# Minibinder against the Anaplasma marginale nucleoside triphosphate pyrophosphatase

## Starting design

The target is a nucleoside triphosphate pyrophosphatase from Anaplasma marginale; the sequence used may be one domain of it. The binder is an 83-residue minibinder. Everything below, structures and outcomes alike, is a plausible but untested prediction from a computed structural model.

Target sequence: MLKIEGLVLASSSKYRLALLEQIGVVPGEVVSPNIDESLLKGELPRRYCMRMARTKADAVAALRSDKFVLGADTVAYCGKRVLSKTESEDCAVRYLEMLSGRRHRVCTSVCLRSPGGIVHERSVVSVVKFKSMSKGEIEYYISSGQWRGKAGGYGIQGFAGALISWIQGSYSSIAGLPLHETYCLLCGYFDLKHIP

Starting binder sequence: SEKEERQKRLLRDQRDFLRFLARVFRNLKKNGKLTPENIKALVDELEDAEADSKEDMEGSSDKESYRKLLAAIRALLKEVKAQ

Backbone model:
């Protein structure tokens, strides 16, 4: 594990912190950004995802001006519909009913902002296909609570992995942080060669 | 049947998404905001819509409606790429 004291993770997501730790990186601090997450009229979901990652990084950089800041955002969408994270069981049921038996997209964007204000951005879009889910399978998944606080109303790392028949793209990006792209950005500023 | 209602819903959703993308393109063009980044985003979404509609068509008994939808997607994609 390499603790990078000059790196701030601009995310309240415990899953993003865990994903960073998978590549041996511990940020010096985790700061929850407080931003307006409203969609703009006519905004494409992919454009919204990058804007959120950048806005989160910028907001935290204003509070930690001497640090590198890593912002990220994950958007699950089905056509034009953005499926925002939720704490409502009824909303999560409606999401899973919408996703049942069809493809949808998960976009995760990352933004690394240097103390000097240089910004690096990456977006990864992946495709996820659910099997046609029975009412019982949806009820079981909802009772598990694994949907809480996750874009799309599900987390791929849990039981939902049994309900997903196919993916195209980055597993770690679907889970909340594209590890390859994040690693490449960090290598531009930090010597990660000594991570075992 | 539930399968038929699902297939009707899928087709309706794909039509709605195409209309949304057409509105986005029209508004960006009207406002002088067809940047390379916005064009790429539209192309990516239209190519995704084409792929999804092809898959949905294979599970549908109404192939003709999907052929019309795919033709409309491809027409808009060609128009966006010409920018």
């Amino acid at each position: 594990m390499l603790k990078i004291e000059g790196l701030v993770l601009a995310s309240s997501s415990k899953y993003r912190l865990a994903l960073l730790e998978q590549i041996g990186v511990v940020p010096g601090e985790v700061v929850s950004p407080n931003i307006d997450e409203s969609l703009l009229k006519g905004e494409l979901p992919r454009r919204y995802c990058m804007r959120m990652a950048r806005t989160k990084a910028d907001a935290v950089a204003a509070l930690r001006s001497d640090k590198f800041v890593l912002g990220a955002d994950t958007v699950a969408y089905c056509g034009k519909r953005v499926l925002s994270k939720t704490e409502s069981e009824d909303c999560a049921v409606r999401y899973l009913e919408m996703l049942s038996g069809r493809r949808h997209r998960v976009c995760t964007s990352v933004c690394l902002r240097s103390p000097g204000g240089i910004v690096h951005e990456r977006s990864v879009v992946s495709v996820v296909k659910f099997k046609s889910m029975s009412k019982g399978e949806i009820e079981y998944y909802i009772s598990s609570g694994q949907w809480r606080g996750k874009a799309g109303g599900y987390g791929i790392q849990g039981f939902a992995g049994a309900l997903i028949s196919w993916i195209q793209g980055s597993y770690s990006s679907i889970a909340g942080l594209p590890l390859h792209e994040t690693y490449c950005l960090l290598c531009g500023y930090f010597d990660l060669k000594h991570i075992p | 049947s539930e399968k038929e209602e699902r297939q009707k819903r899928l087709l309706r959703d794909q039509r709605d998404f195409l209309r949304f993308l057409a509105r986005v393109f029209r508004n960006l063009k009207k406002n002088g905001k067809l940047t390379p980044e916005n064009i790429k985003a539209l192309v990516d979404e239209l190519e995704d819509a084409e792929a999804d509609s092809k898959e949905d068509m294979e599970g549908s008994s109404d192939k003709e409606s999907y052929r019309k939808l795919l033709a409309a997607i491809r027409a808009l994609l060609k128009e966006v790429k010409a920018q």

The binder lays two helices across a strongly basic surface. On helix 1, Leu10 lies against target Arg102, Asp13 forms salt bridges with target Arg81 and Arg102, and Phe17, Phe20 and Val24 cover target Gly42, Leu44, Gly79 and Lys80. On helix 2, Asn38 and Ala41 meet target Arg47, and Leu42 meets target Leu44. Further along, Asp44, Glu45, Asp48, Asp52 and Glu55 form salt bridges with target Arg46, Arg103, Arg105 and Lys129, while Glu45 also hydrogen-bonds to target Tyr77.

Each round tries one or more replacements on the parent sequence, meaning the best design so far.

## Asp44 to Tyr

Replacing Asp44 with Tyr on helix 2 is expected to give a weaker binder. Asp44 both touches target Arg46 and forms a salt bridge with it. Tyr44 still rests on that arginine but cannot pair with its charge, which probably explains the loss. The parent sequence stays as it was.

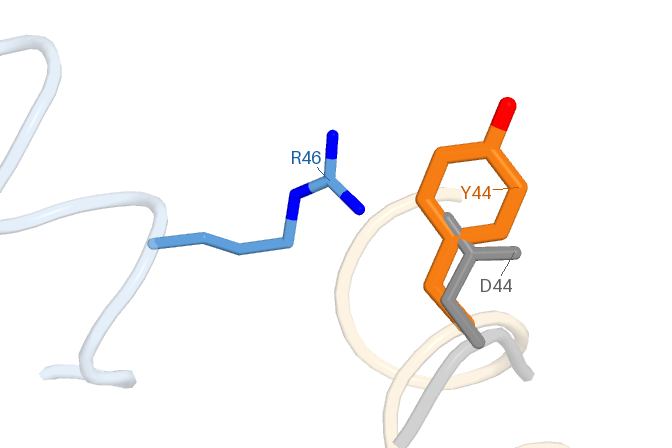
Asp44 to Tyr beside target Arg46, with the old side chain in gray, the new one in orange and the target in blue. Throughout, dashed lines are the polar contacts of just the one model drawn; some don't hold up in repeat predictions, and the text doesn't count them.

## Leu21 to Glu with Glu55 to Asp

This round pairs Leu21 to Glu on helix 1 with Glu55 to Asp on helix 2, and the predicted loss is large. In the parent, Leu21 only grazes target Leu44, whereas Glu55 lies on target Arg103 and forms salt bridges with Arg103 and Lys129. The model no longer places the double variant reliably on the target, so there are no new contacts to compare. Nothing here separates the two replacements, and neither is kept.

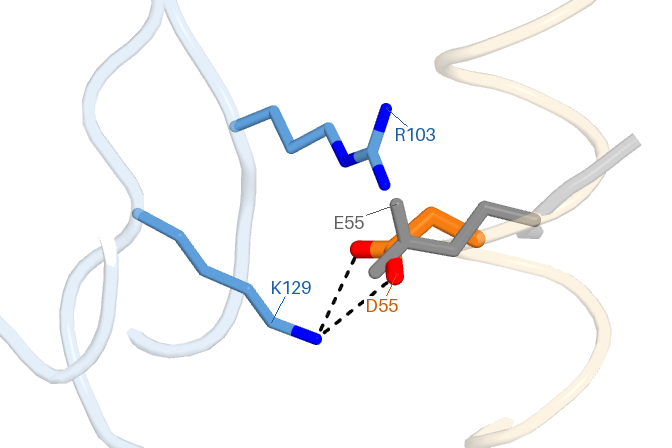
Glu55 to Asp near target Arg103 and Lys129.

## Glu45 to Gln

With Glu45 to Gln on helix 2, the design falls far behind in the prediction. Glu45 forms a salt bridge with target Arg46, hydrogen-bonds to target Tyr77 and lies against both. Gln45 is almost the same size but neutral, and keeps only the contact with Tyr77. The lost charge pairing is the likeliest reason. Other contacts go too: Asp13 to target Arg102, and Asn38 and Ala41 to target Arg47. Glu45 stays in the parent.

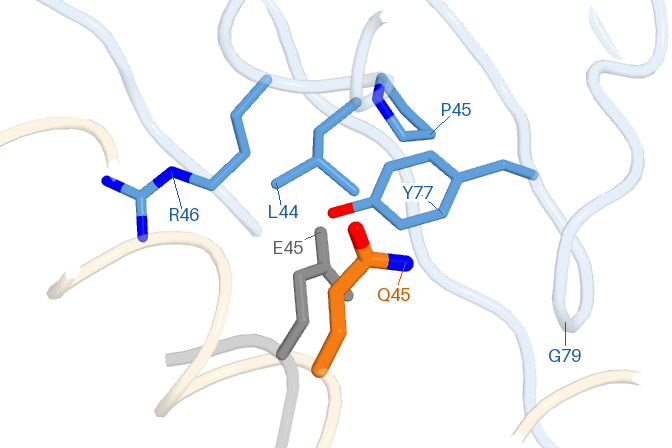
Glu45 to Gln among target Leu44, Pro45, Arg46, Tyr77 and Gly79.

## Asn38 to Gln with Asp44 to Tyr

Here Asn38 to Gln joins Asp44 to Tyr, both on helix 2, and the predicted effect is negative. Asn38 hydrogen-bonds to target Arg47; the longer Gln38 makes only slight contact with it. Tyr44 reaches target Arg46 and Val125 but again gives up the salt bridge. Glu45 and Asp48 also lose their salt bridges with Arg46, so less negative charge faces that arginine, a probable cause of the loss. Tyr44 alone already does worse in this parent, so any separate effect of Gln38 remains unknown. The parent is unchanged.

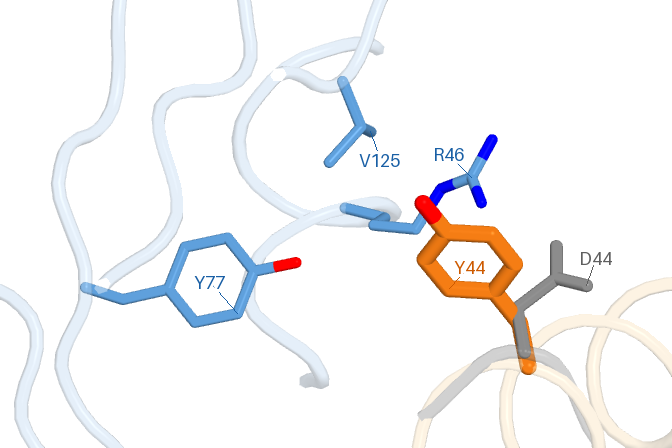
Asp44 to Tyr with target Arg46, Tyr77 and Val125.

## Leu10 to Ala with Leu21 to Arg

Two helix 1 replacements, Leu10 to Ala and Leu21 to Arg, are tried together, and the design is expected to be a far weaker binder. Leu10 covers target Arg102, and Leu21 sits at the edge of target Leu44. Again the model finds no dependable placement, so the contacts cannot explain the failure in detail. One change trims a hydrophobic side chain and the other adds positive charge to a helix facing a basic surface; either could hurt. Neither is carried forward.

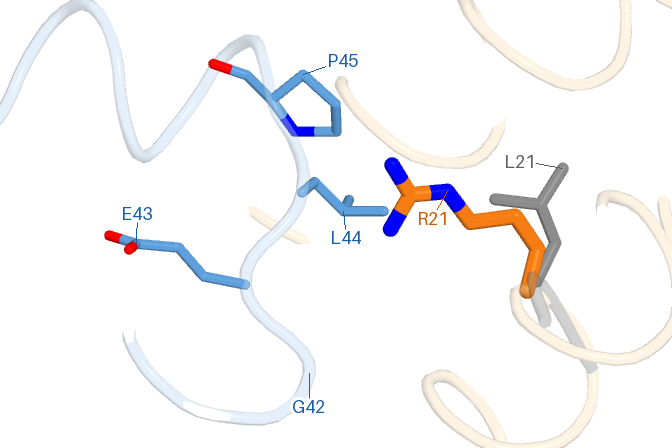
Leu21 to Arg, laid onto the earlier design's pose, near target Gly42, Glu43, Leu44 and Pro45.

## Asp48 to Glu

Changing Asp48 to Glu, one carbon longer with the same charge, comes out behind in the prediction. Asp48 forms salt bridges with target Arg46 and Arg105, and Glu48 keeps both. What disappears is nearby: Asp44 no longer lies against Arg46, nor Glu45 against Tyr77. The extra length may disturb these neighbours, though the contacts at position 48 itself do not explain the result. Asp48 remains.

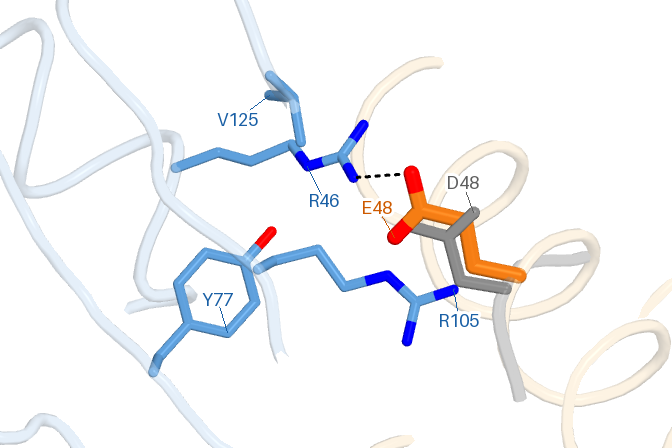
Asp48 to Glu with target Arg46, Tyr77, Arg105 and Val125.

## Arg6 to Ile

Arg6 to Ile, near the start of helix 1, makes little predicted difference. Arg6 makes only marginal contact with target Gly101 and Ser132, and Ile6 grazes Ser132 alone. Elsewhere, Glu55 loses its salt bridge with target Arg103 while Asp56 gains one to the same residue. With so little contact at position 6 before or after, a near-neutral outcome is unsurprising. Arg6 is retained.

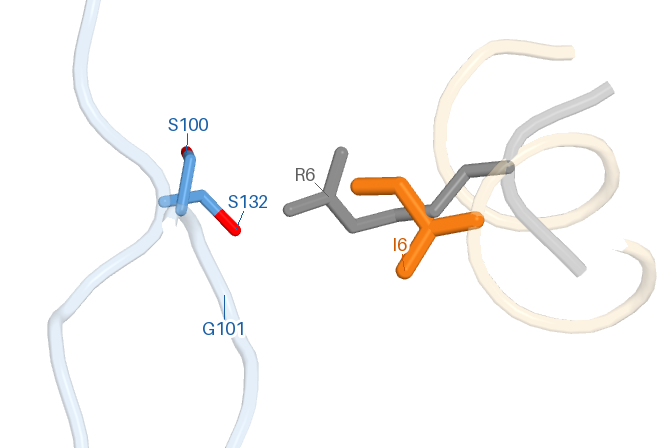
Arg6 to Ile by target Ser100, Gly101 and Ser132.

## Leu10 to Ile with Phe17 to Thr

Leu10 to Ile and Phe17 to Thr, both on helix 1, together bring a predicted gain. Ile10 covers target Arg102 much as Leu10 does. Phe17 lies over target Gly79 and Lys80; the smaller Thr17 stays on Gly79 and hydrogen-bonds to the backbone of Lys80. That polar contact may help, but the two replacements are not tested apart. Arg6 also now hydrogen-bonds to the backbone of target Glu97, and Asp56 forms a salt bridge with Arg102 as Asp13 loses its own. Both replacements enter the parent sequence.

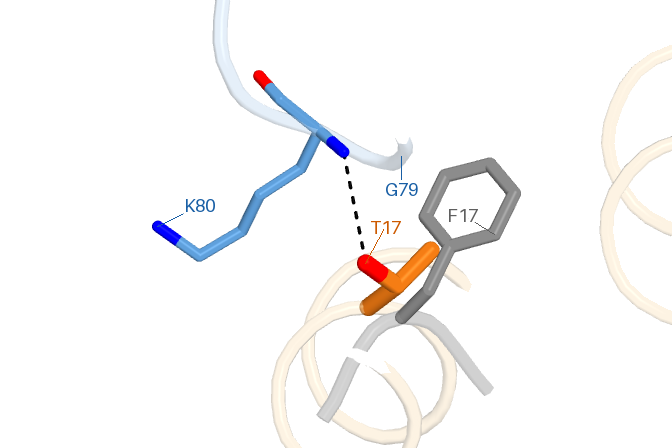
Phe17 to Thr at target Gly79 and Lys80.

## Ala41 to Ile

On this new parent, Ala41 to Ile on helix 2 is expected to make a stronger binder. Ala41 touches only target Arg47, while Ile41 covers both Arg46 and Arg47. Its larger hydrophobic surface, lying along the carbon chains of these arginines, is a reasonable explanation. Around it, Glu37 gains a salt bridge with Arg47, and Glu45 regains the hydrogen bond to Tyr77 that had lapsed in the previous parent. Ile41 joins Ile10 and Thr17 in the parent sequence.

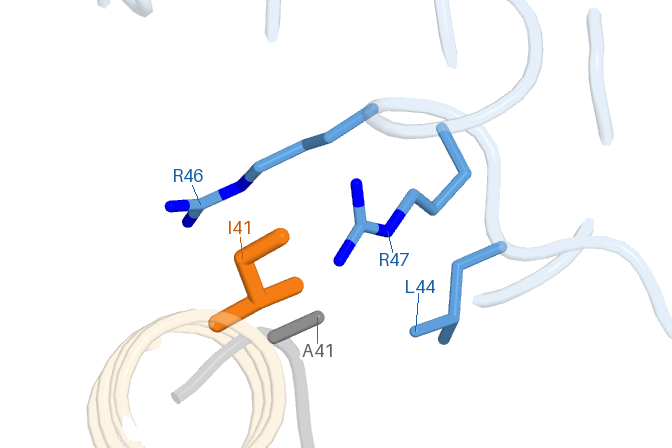
Ala41 to Ile over target Leu44, Arg46 and Arg47.

## Asp44 to Glu

Lengthening Asp44 to Glu leaves the prediction about level. Asp44 forms a salt bridge with target Arg46, and so does Glu44. Since charge and partner are both preserved, the small change in length seems to matter little here. Asp44 stays.

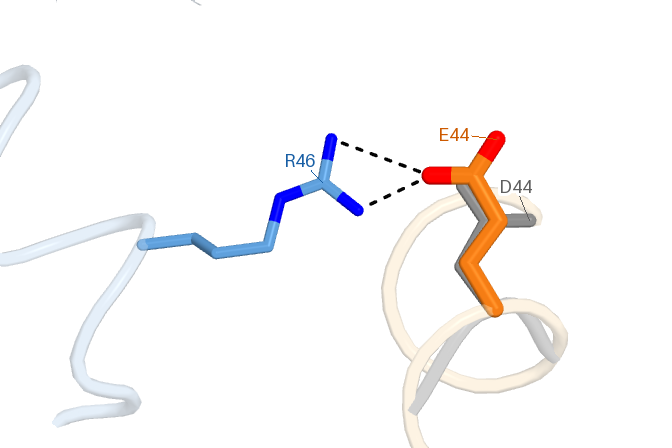
Asp44 to Glu facing target Arg46.

## Phe20 to Glu with Asp44 to Glu

Phe20 to Glu on helix 1 is combined with Asp44 to Glu, and a predicted loss follows. Phe20 covers target Gly42, Leu44 and Lys80; Glu20 touches only Lys80, with no salt bridge modelled. Glu45 also loses its contacts with target Tyr77. Because Glu44 alone is about neutral in this same parent, the loss points to Glu20, probably through the missing aromatic cover. Neither replacement is adopted.

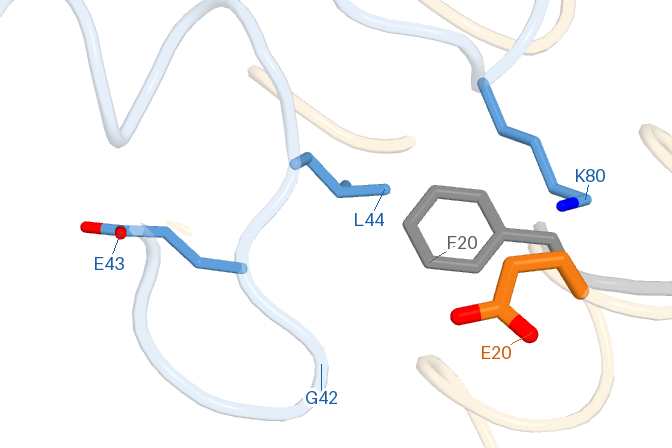
Phe20 to Glu near target Gly42, Glu43, Leu44 and Lys80.

## Asp44 to Tyr, on the current parent

Asp44 to Tyr returns, now beside Ile41, and this time the design is predicted to bind about as well as its parent. As before, the salt bridge with target Arg46 gives way to simple contact with the same residue. The cost of losing that charge thus appears to depend on the surrounding sequence, though the contacts do not show why. Asp44 is kept.

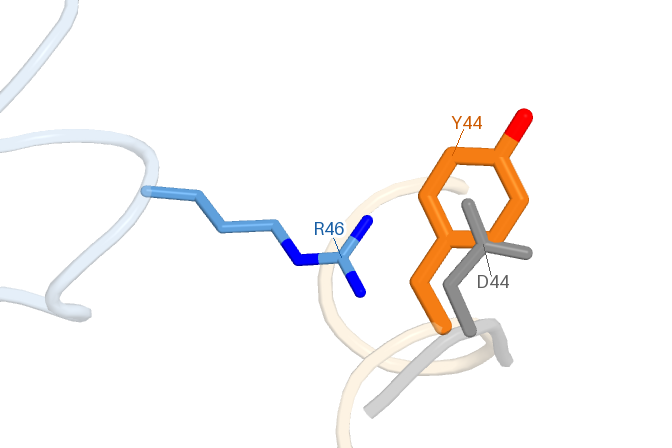
Asp44 to Tyr at target Arg46, on the current parent.

## Ile41 to Val with Glu45 to Phe

With Ile41 to Val and Glu45 to Phe, both on helix 2, the design comes out behind in the prediction. Val41 makes only faint contact with target Leu44 and Arg47, where Ile41 covers Arg46 and Arg47. Phe45 spreads over target Leu44, Pro45, Tyr77 and Gly79 but loses the salt bridge with Arg46 and the hydrogen bond to Tyr77. The new aromatic contacts evidently do not make up for what the pair loses, though the share due to each is unknown. The parent keeps Ile41 and Glu45.

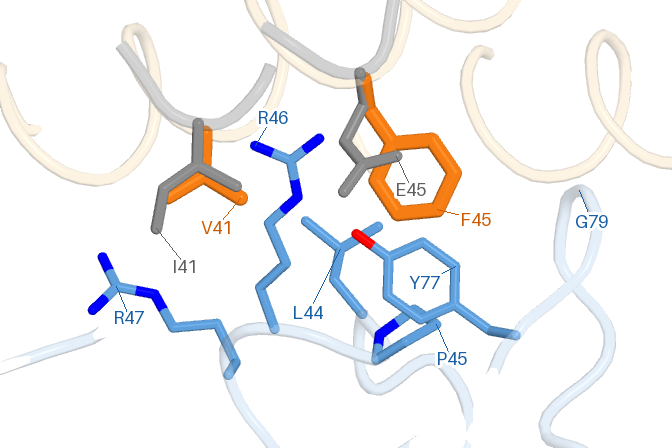
Glu45 to Phe and Ile41 to Val with target Leu44, Pro45, Arg46, Arg47, Tyr77 and Gly79.

## Asp44 to Gln with Glu55 to Asp

Asp44 to Gln together with Glu55 to Asp produces no clear predicted change. Gln44 swaps the salt bridge with target Arg46 for a hydrogen bond and closer contact. Asp55, though shorter, retains the salt bridges with target Arg103 and Lys129, which may be why it is tolerated. Glu45 loses its contacts with Tyr77, yet the overall prediction holds level. The parent stays the same.

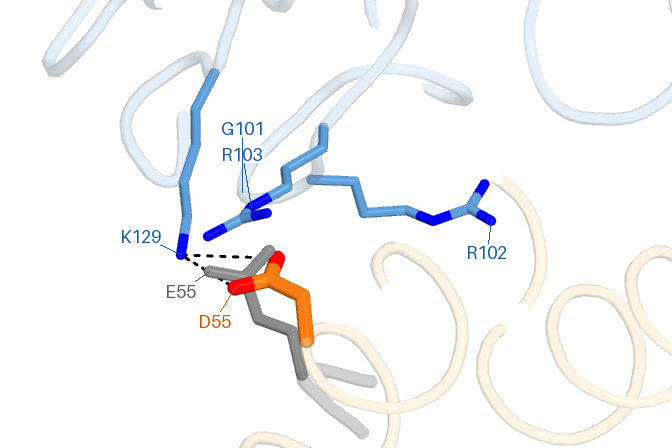
Glu55 to Asp among target Gly101, Arg102, Arg103 and Lys129.

## Ile10 to Ala with Glu55 to His

Ile10 to Ala on helix 1 and Glu55 to His on helix 2 make a pair whose predicted effect is negative. Ala10 still touches target Arg102, with a smaller side chain. His55 touches Arg102, Arg103 and Lys129 and hydrogen-bonds to Lys129, but both of Glu55's salt bridges are gone. Histidine carries no negative charge to offer this basic patch, a likely contributor, although the smaller residue at 10 may also count. Neither replacement is kept.

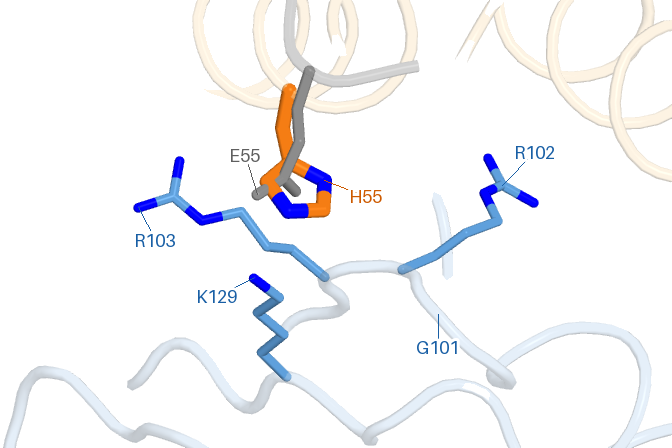
Glu55 to His near target Gly101, Arg102, Arg103 and Lys129.

## Final design

The best design carries Leu10 to Ile, Phe17 to Thr and Ala41 to Ile, and is predicted to be a far stronger binder than the starting design.

Final binder sequence: SEKEERQKRILRDQRDTLRFLARVFRNLKKNGKLTPENIKILVDELEDAEADSKEDMEGSSDKESYRKLLAAIRALLKEVKAQ

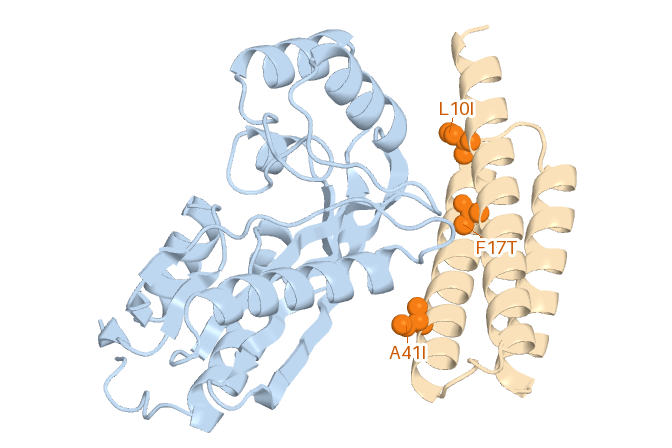
The whole final complex, with the target in pale blue, the binder in pale orange and the side chains that differ from the start as orange spheres.

## What this target wants from a binder

The predictions favor an acidic helix 2 against the target's arginines and lysines, with hydrophobic cover beside it. Position 45 has the clearest demand: Glu, which meets Arg46 and Tyr77. Neutral Gln there is predicted to be very costly, and Phe appears in a losing pair. Position 48 favors Asp over the longer Glu. Position 55 seems to want an acid, since Asp is tolerated in a neutral pair while His belongs to a losing one. Position 44 is more forgiving: Glu is neutral, Gln sits in a neutral pair, and Tyr costs binding only in the earlier parent.

For hydrophobic cover, Ile at 41 is favored over Ala, and Val there appears only in a losing pair. Phe at 20 suits Leu44 and its surroundings, where Glu looks poor. Ile at 10 and Thr at 17 are favored as a pair, their separate shares unknown; Ala at 10 occurs only in losing pairs. Leu21 is best left alone, as both designs with a charged residue there lose their predicted placement, though each carries a second change.

The things to avoid, then, are removing negative charge opposite Arg46, and probably opposite Arg103 and Lys129, and giving up hydrophobic cover around Leu44. Asp13, Asp52 and Asp56 also face target arginines in the final model, but no replacement tests them.